The starting design was a 116-residue nanobody, modelled against the edge of a response regulator receiver from Verrucomicrobiota. Its CDR3 did most of the touching, with CDR1 alongside.

Target sequence: MAKILIADDEESVLEVVKRILAVDGHEVIEARDGEEAIRKIRTEKPAVALIDLFMPRKEGLETIMQLRKTCPELKIIAVSGGNPTHGMSFLEMATRLGAHRTMAKPFSMEDLRSTIAELLAEGA

Starting nanobody: EVQLQASGGGLVQAGGSLRLSCAASRSIDFISSEGWYRQAPGKQRELVASITSDGTTNYPDSVKGRFAISRDNAENTVYLQMNSLKPEDTAVYYCNTQVAGVLEFWGQGTQVTVSS

Here is the predicted structure of the unmutated complex.
Amino acid sequence: MAKILIADDEESVLEVVKRILAVDGHEVIEARDGEEAIRKIRTEKPAVALIDLFMPRKEGLETIMQLRKTCPELKIIAVSGGNPTHGMSFLEMATRLGAHRTMAKPFSMEDLRSTIAELLAEGA
Amino acid sequence: EVQLQASGGGLVQAGGSLRLSCAASRSIDFISSEGWYRQAPGKQRELVASITSDGTTNYPDSVKGRFAISRDNAENTVYLQMNSLKPEDTAVYYCNTQVAGVLEFWGQGTQVTVSS
């Protein structure tokens, strides 16, 4: 059980991901943009953050870069979807900026849950 | 946990028809799309039909006009009607459901064999 932040501007995505993480008893903090995510990360101090890169445009990449400087202990999963060509380019950039994992949409419940479990074990 | 069960495969002669079914174990909120894929031995899995939540369908040229996808929301079931079957349609057929564009589920395969 851990505190996990999800940053995505689509409410249905937030709800679906929250339901997945509840299976393992995680506490979920929601954010709808990068600025809200940074504020909530500072106050709630989650162990893992899922950051959608298509929210708005490159704000997700800028959010990751800022978090890597200010919150080096935070584990970051970069998430991207939509056009595979553009999504793959953004995931590569997120890795270069210090995201610990990347995930392309759509993904399975098991892939998300196992990725989070791996990151939590690394931080222990 | 939601499970998808694909059924309706079998052996059929060229020119024949089959209807595949994909039943979800329970209703699924926020479905964004549903689809059928197929995989022949030694080949990549390929899309053969999709239907979005608004009812828009899509088919590759290889099956367009012969295959039709449809949905029965009351039964939590998606169908693939396959007509004018050809030996090259022989494959294992899989159903897929995407939720909110972020989460996906796959059914187990059902074998379709078309004899000449």

Everything said here about binding rests on computed assessments of predicted structures, and nothing was measured. Residues are numbered sequentially along each chain, not by an antibody scheme.

In CDR1, D29 formed a salt bridge with target R19, and F30 lay against S12, E15 and V16 of the same target helix. In CDR3, V99 met target V16, A100 met S12, and Q98 and E104 met P106. Binder V102 sat among target V13, V16, K105 and F107, and binder L103 among target V16, I20, S108 and M109. The backbones of V102 and E104 hydrogen-bonded to that of target F107. This design was the first template, meaning the running best on which each trial was built and against which it was judged.

## Trial 1: positions 30 and 102

F30->Y with V102->G was strongly disfavored by the calculation. The variant could not be placed reliably on the target. Glycine removes the side chain that touched target V13 and F107 and loosens the backbone, a plausible cost, though the tyrosine may have contributed.

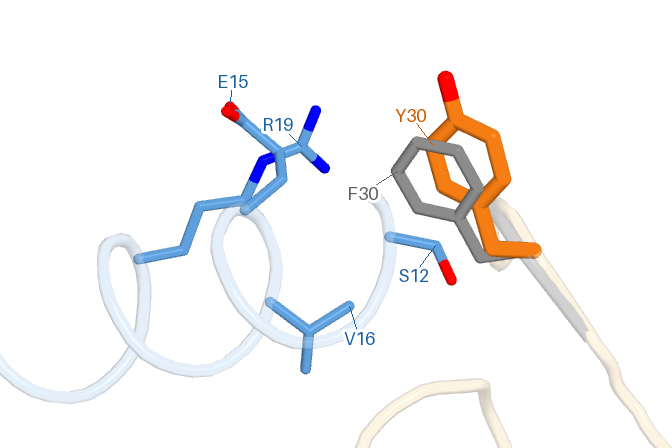
F30->Y laid onto the template's pose near target S12, E15, V16 and R19, with the old side chain gray, the new one orange and target residues blue. Each close-up shows one of several predicted models, with close polar atoms joined by dashes; the text counts only contacts that most of the models share.

## Trial 2: positions 102 and 105

The calculation was indifferent to V102->W with F105->M, and the template stayed. Tryptophan reached further than valine, to target V17, L50 and V79, and hydrogen-bonded to D8. Meanwhile binder L103 exchanged target V16 and S108 for F107. Neither residue at binder position 105 held a lasting contact. Gains and losses may have cancelled.

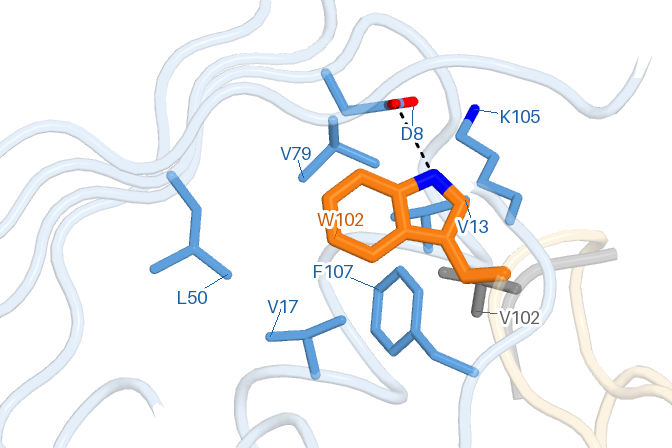
V102->W among target D8, V13, V17, L50, V79, K105 and F107.

## Trial 3: positions 99 and 102

V99->Y and V102->I together were heavily disfavored. No dependable pose emerged. Both replacements enlarge valines that had touched target V16, so crowding is conceivable, but neither can be singled out.

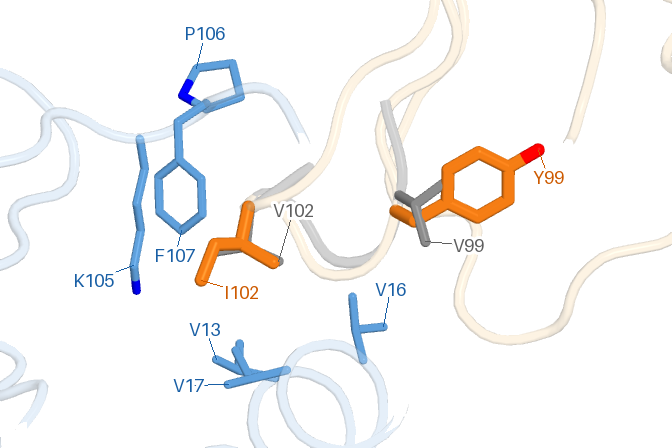
V102->I and V99->Y with target V13, V16, V17, K105, P106 and F107.

## Trial 4: positions 101 and 103

G101->R with L103->I was favored, and became the template. Arginine only grazed target K105 and P106, as glycine had. Isoleucine kept target I20 and added F107, giving up V16, S108 and M109. Binder F105 now rested on target M109, while binder V102 lost V16. These contacts do not clearly explain the gain, although replacing a glycine may have steadied the loop.

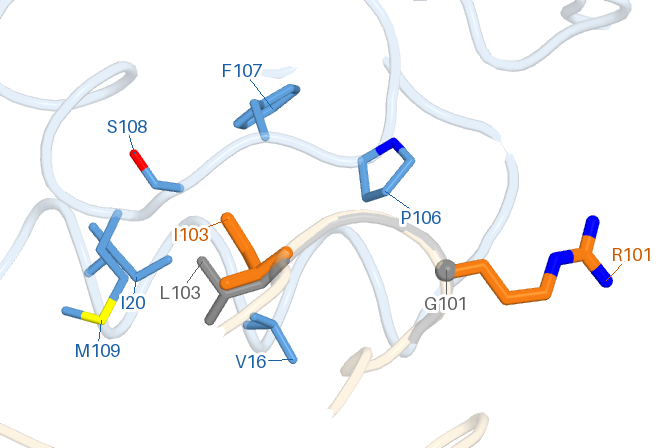
L103->I and G101->R with target V16, I20, P106, F107, S108 and M109.

## Trial 5: positions 100 and 105

The calculation strongly disfavored A100->V with F105->Y. Valine kept alanine's contacts with target S12 and V13 and added V16. Tyrosine, however, only brushed target M109, on which phenylalanine had rested. The weakened nonpolar contact is the likelier culprit, perhaps because a hydroxyl suits that spot poorly.

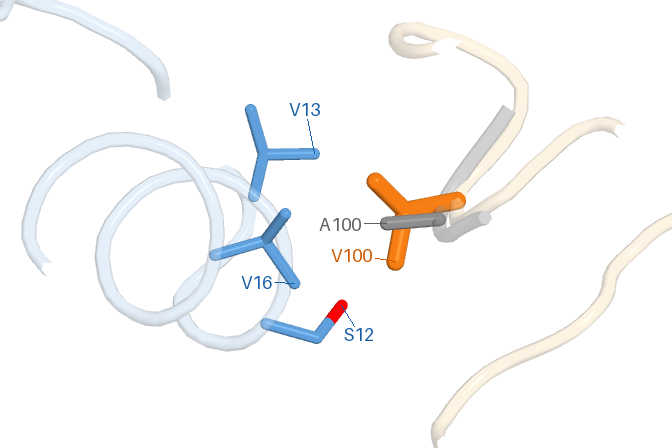
A100->V beside target S12, V13 and V16.

## Trial 6: positions 29 and 30

D29->W with F30->H was disfavored. Tryptophan lay against target R19 but could not reproduce aspartate's salt bridge. Histidine retained target S12 and V16 and hydrogen-bonded to E15. That bond apparently did not repay the loss of a charge pair and of a larger, greasier ring.

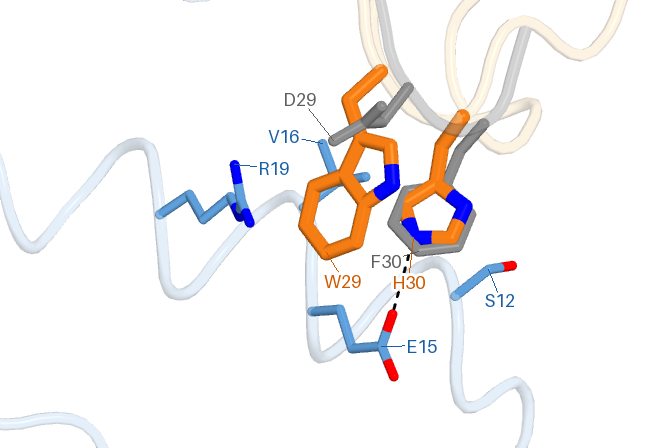
F30->H and D29->W facing target S12, E15, V16 and R19.

## Trial 7: positions 98 and 103

Pairing Q98->M with I103->Q was sharply disfavored, and left the binding position uncertain. Isoleucine had covered target I20 and F107, nonpolar side chains that offer a glutamine amide no partner. The change at 98, beside target P106, may also have mattered.

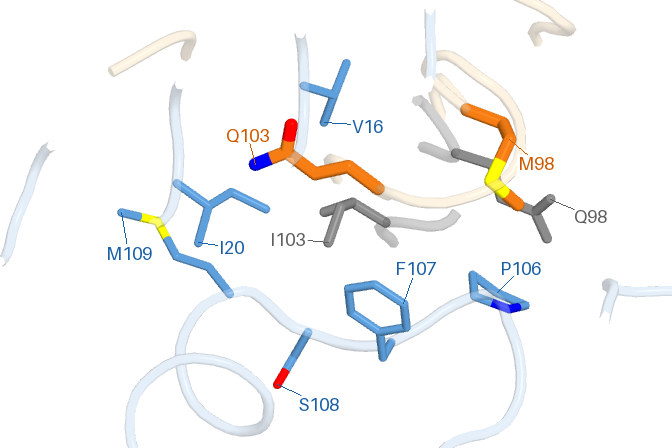
I103->Q and Q98->M with target V16, I20, P106, F107, S108 and M109.

## Trial 8: positions 102 and 103

The calculation favored V102->W with I103->F, and both were carried forward. Tryptophan preserved valine's contacts and backbone bond, extended to target I6, V17 and V79, and hydrogen-bonded to D8. Phenylalanine kept target I20 and F107 and added V16, V17, M109 and L112.

The rings seem to fill a hydrophobic groove between the target's helices and strands. Tryptophan had brought no net gain in trial 2, in different company, so its benefit may depend on its neighbors.

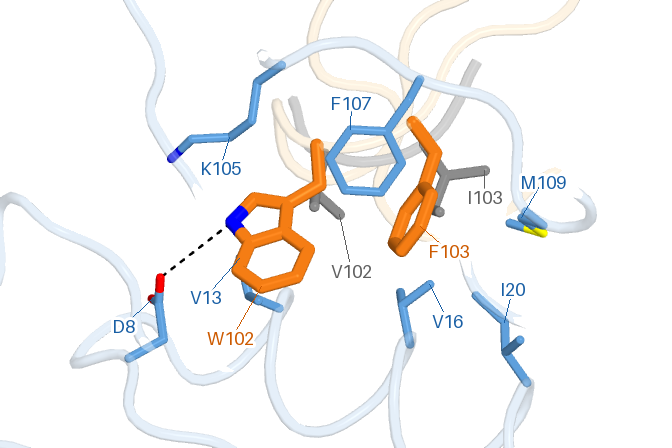
V102->W and I103->F among target D8, V13, V16, I20, K105, F107 and M109.

## Trial 9: positions 98 and 103

Q98->R with F103->G was strongly disfavored. The model found no convincing placement. Glycine would leave bare the patch around target I20, M109 and L112 that phenylalanine had covered. Any effect of arginine near target P106 cannot be separated from that loss.

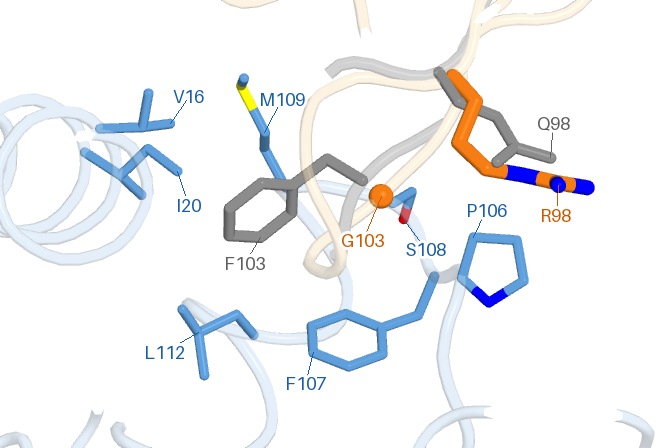
F103->G and Q98->R laid onto the template's pose, with target V16, I20, P106, F107, M109 and L112.

## Trial 10: positions 29 and 100

D29->R with A100->V was favored and gave the next template. The salt bridge switched partners from target R19 to E15, although the new arginine lay near the similarly charged R19. Valine again added target V16 to S12 and V13. Binder W102 gained target L50 and lost its hydrogen bond to D8.

The credit cannot be divided, but valine's presence here strengthens the suspicion that tyrosine caused the drop in trial 5.

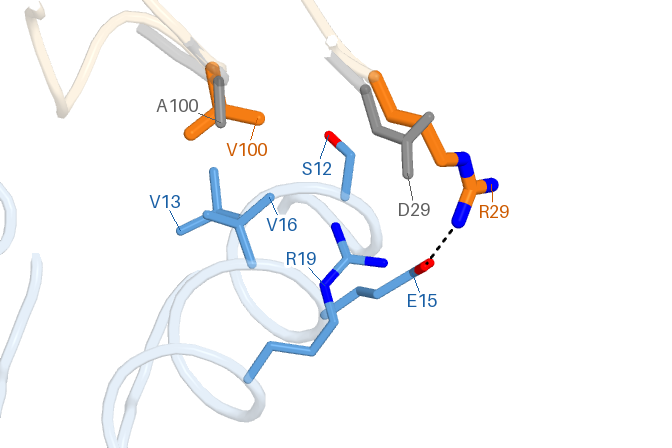
A100->V and D29->R beside target S12, V13, E15, V16 and R19.

## Trial 11: positions 101 and 104

R101->V with E104->K was heavily disfavored by the calculation, with no trustworthy pose. Arginine had scarcely touched the target, so lost contacts explain little. Valine might alter the loop's shape, and lysine reverses a charge near target K105.

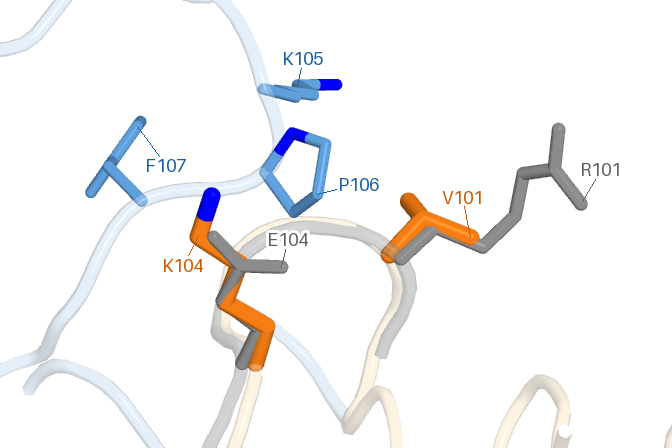
E104->K and R101->V near target K105, P106 and F107.

## Trial 12: positions 100 and 102

The calculation came down firmly against V100->A with W102->V, disfavoring it by a wide margin. The complex could not be modelled with confidence. Both starting residues returned, presumably uncovering target V16 and emptying the pocket where W102 had reached I6, L50, D52 and V79. Residues that served in the starting loop need not serve once their neighbors have changed.

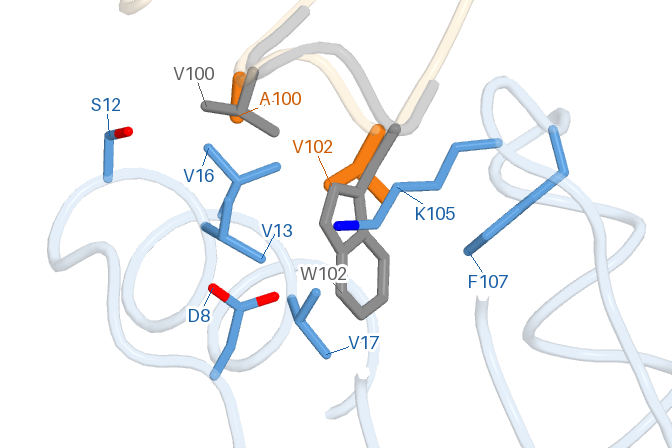
W102->V and V100->A with target D8, S12, V13, V16, V17, K105 and F107.

## Trial 13: positions 30 and 105

F30->I with F105->I was strongly disfavored. I30 held target S12 and V16 but lost E15, and I105 no longer stayed on target M109, which binder V99 now touched. Binder Q98 left target P106, and W102 lost I6 and L50 while regaining its bond to D8. Hydrophobicity alone seems insufficient; a flat ring's reach probably matters at one or both positions.

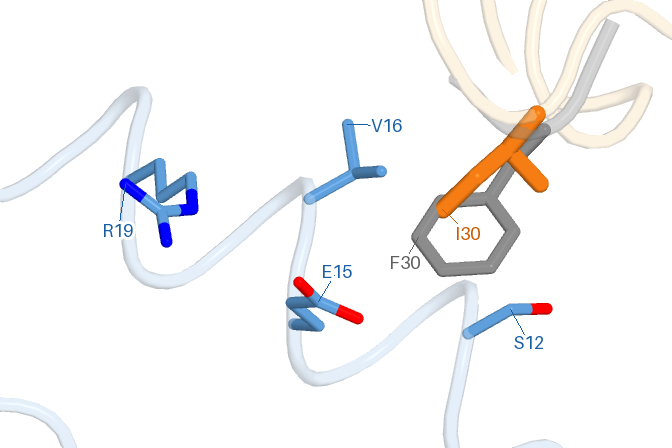
F30->I near target S12, E15, V16 and R19.

## Trial 14: positions 30 and 102

The calculation disfavored F30->D with W102->L. Aspartate kept target V16 and formed a salt bridge with R19, but lost S12 and E15, and binder R29 lost its own bridge to E15. Leucine retained the backbone bond yet touched only target K105 and F107. One charge pair had replaced another while the deep pocket went unfilled.

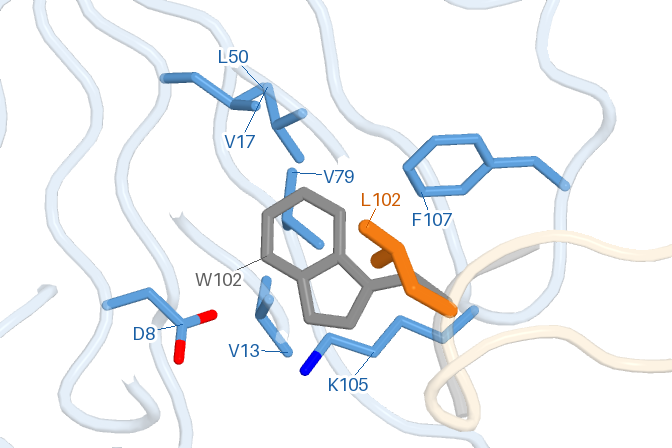
W102->L with target D8, V13, V17, L50, V79, K105 and F107.

## Trial 15: positions 30 and 104

F30->Y with E104->K was disfavored. Tyrosine kept phenylalanine's contacts and added a hydrogen bond to target E15. Lysine kept target P106 and the backbone bond, and also lay against F107. The contacts do not account for the decline; the charge reversal or the cost of taking a hydroxyl out of water might.

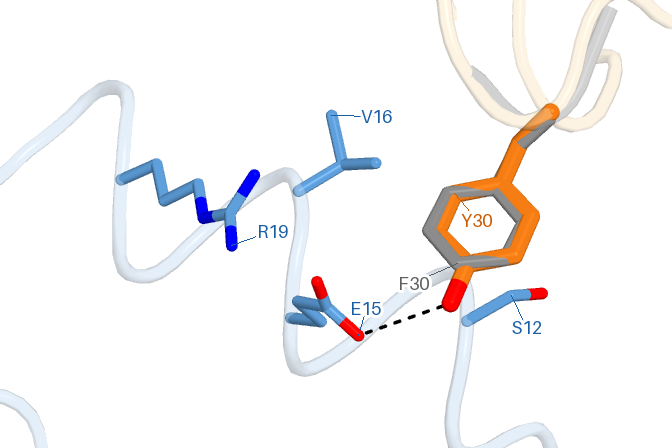
F30->Y beside target S12, E15, V16 and R19.

## Trial 16: positions 29 and 102

Combining R29->I with W102->F was strongly disfavored, and no pose was credible. Isoleucine cannot form a salt bridge with target E15, and phenylalanine, though aromatic, is smaller than tryptophan and may not fill its pocket. Either loss could have contributed.

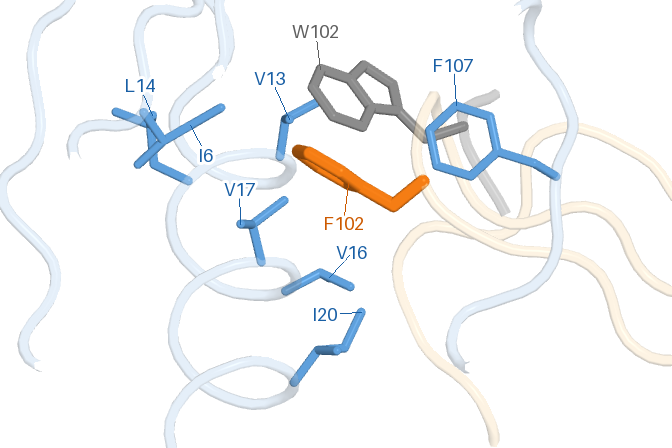
W102->F laid onto the template's pose, with target I6, V13, V16, V17, I20 and F107.

## Trial 17: positions 101 and 104

R101->P with E104->I was disfavored by a large margin. Proline skimmed target E10, V13, K105 and P106. Isoleucine kept P106 and the backbone bond and added contact with F107, while binder W102 regained its bond to target D8. Nothing here explains the drop, though proline may strain the loop and glutamate's charge may have helped.

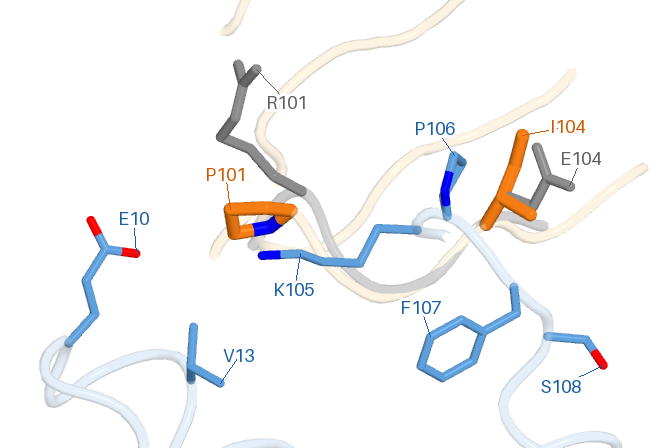
E104->I and R101->P near target E10, V13, K105, P106, F107 and S108.

## Trial 18: positions 29 and 103

The calculation sharply disfavored R29->H with F103->L, and could not settle on a placement. Histidine is shorter than arginine and mostly uncharged, making it a poorer partner for target E15. Leucine, the starting residue at 103, probably covers less of the patch between target V17 and L112.

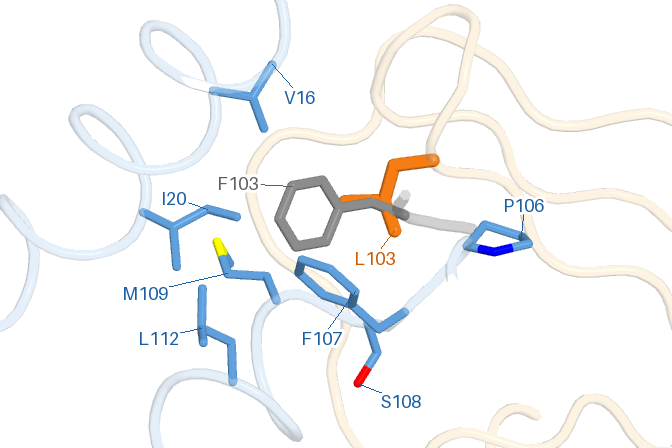
F103->L with target V16, I20, P106, F107, S108, M109 and L112.

## Trial 19: positions 102 and 104

W102->I with E104->I was heavily disfavored. Both backbone bonds to target F107 survived, and I104 touched P106 and F107. But I102 reached only target V13, K105 and F107, abandoning the deeper pocket. Backbone pairing apparently could not compensate, although losing glutamate may share the blame.

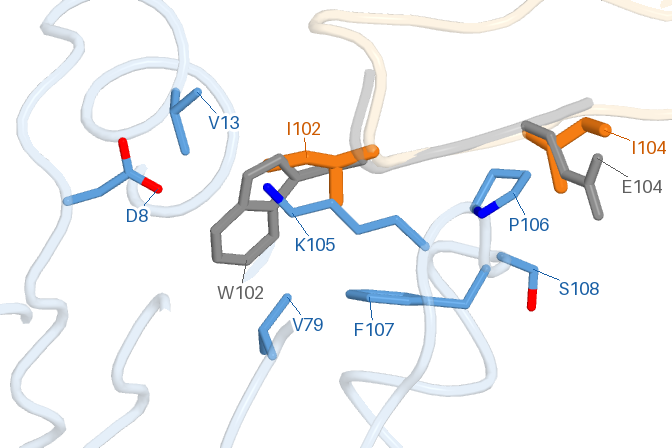
W102->I and E104->I with target D8, V13, V79, K105, P106, F107 and S108.

## What the predictions favor

The best design was the template from trial 10, carrying D29->R, A100->V, G101->R, V102->W and L103->F. The calculation strongly favored it over the start, and its interface was predicted with confidence.

Final nanobody: EVQLQASGGGLVQAGGSLRLSCAASRSIRFISSEGWYRQAPGKQRELVASITSDGTTNYPDSVKGRFAISRDNAENTVYLQMNSLKPEDTAVYYCNTQVVRWFEFWGQGTQVTVSS

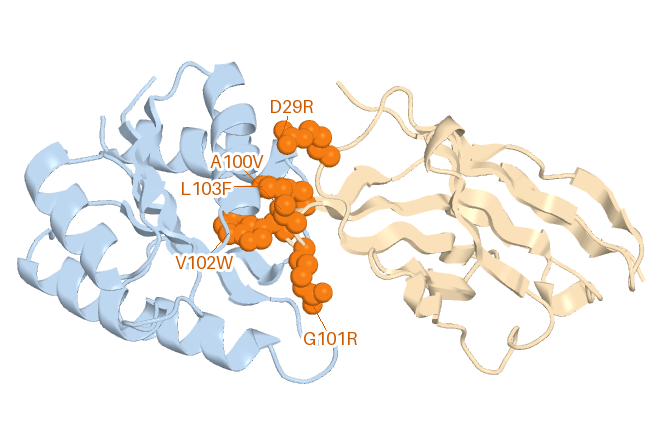
The final complex, with the target pale blue, the binder pale orange and side chains that differ from the start as orange spheres.

The predictions favor a CDR3 that pairs its backbone with target F107, through positions 102 and 104, and sets large aromatics into the adjacent groove. Tryptophan at 102 reaches toward target I6, L50 and V79, though its hydrogen bond to D8 appears dispensable. Phenylalanine at 103 covers target V16, V17, I20, M109 and L112.

Around that core, the favored binder has valines at 99 and 100 against the target helix, phenylalanine at 30 over target S12, E15 and V16, and phenylalanine at 105 on target M109. Arginine at 29 pairs with target E15, and Q98 and E104 meet target P106. R101 makes little contact, yet both variants replacing it fared badly.

Because replacements came in pairs, these preferences remain inferences. The predictions argue against shrinking 102 or 103, making 103 polar, exchanging the phenylalanines at 30 and 105 for tyrosine or isoleucine, and removing the negative charge at 104. An added hydrogen bond or salt bridge did not rescue designs that gave up nonpolar packing.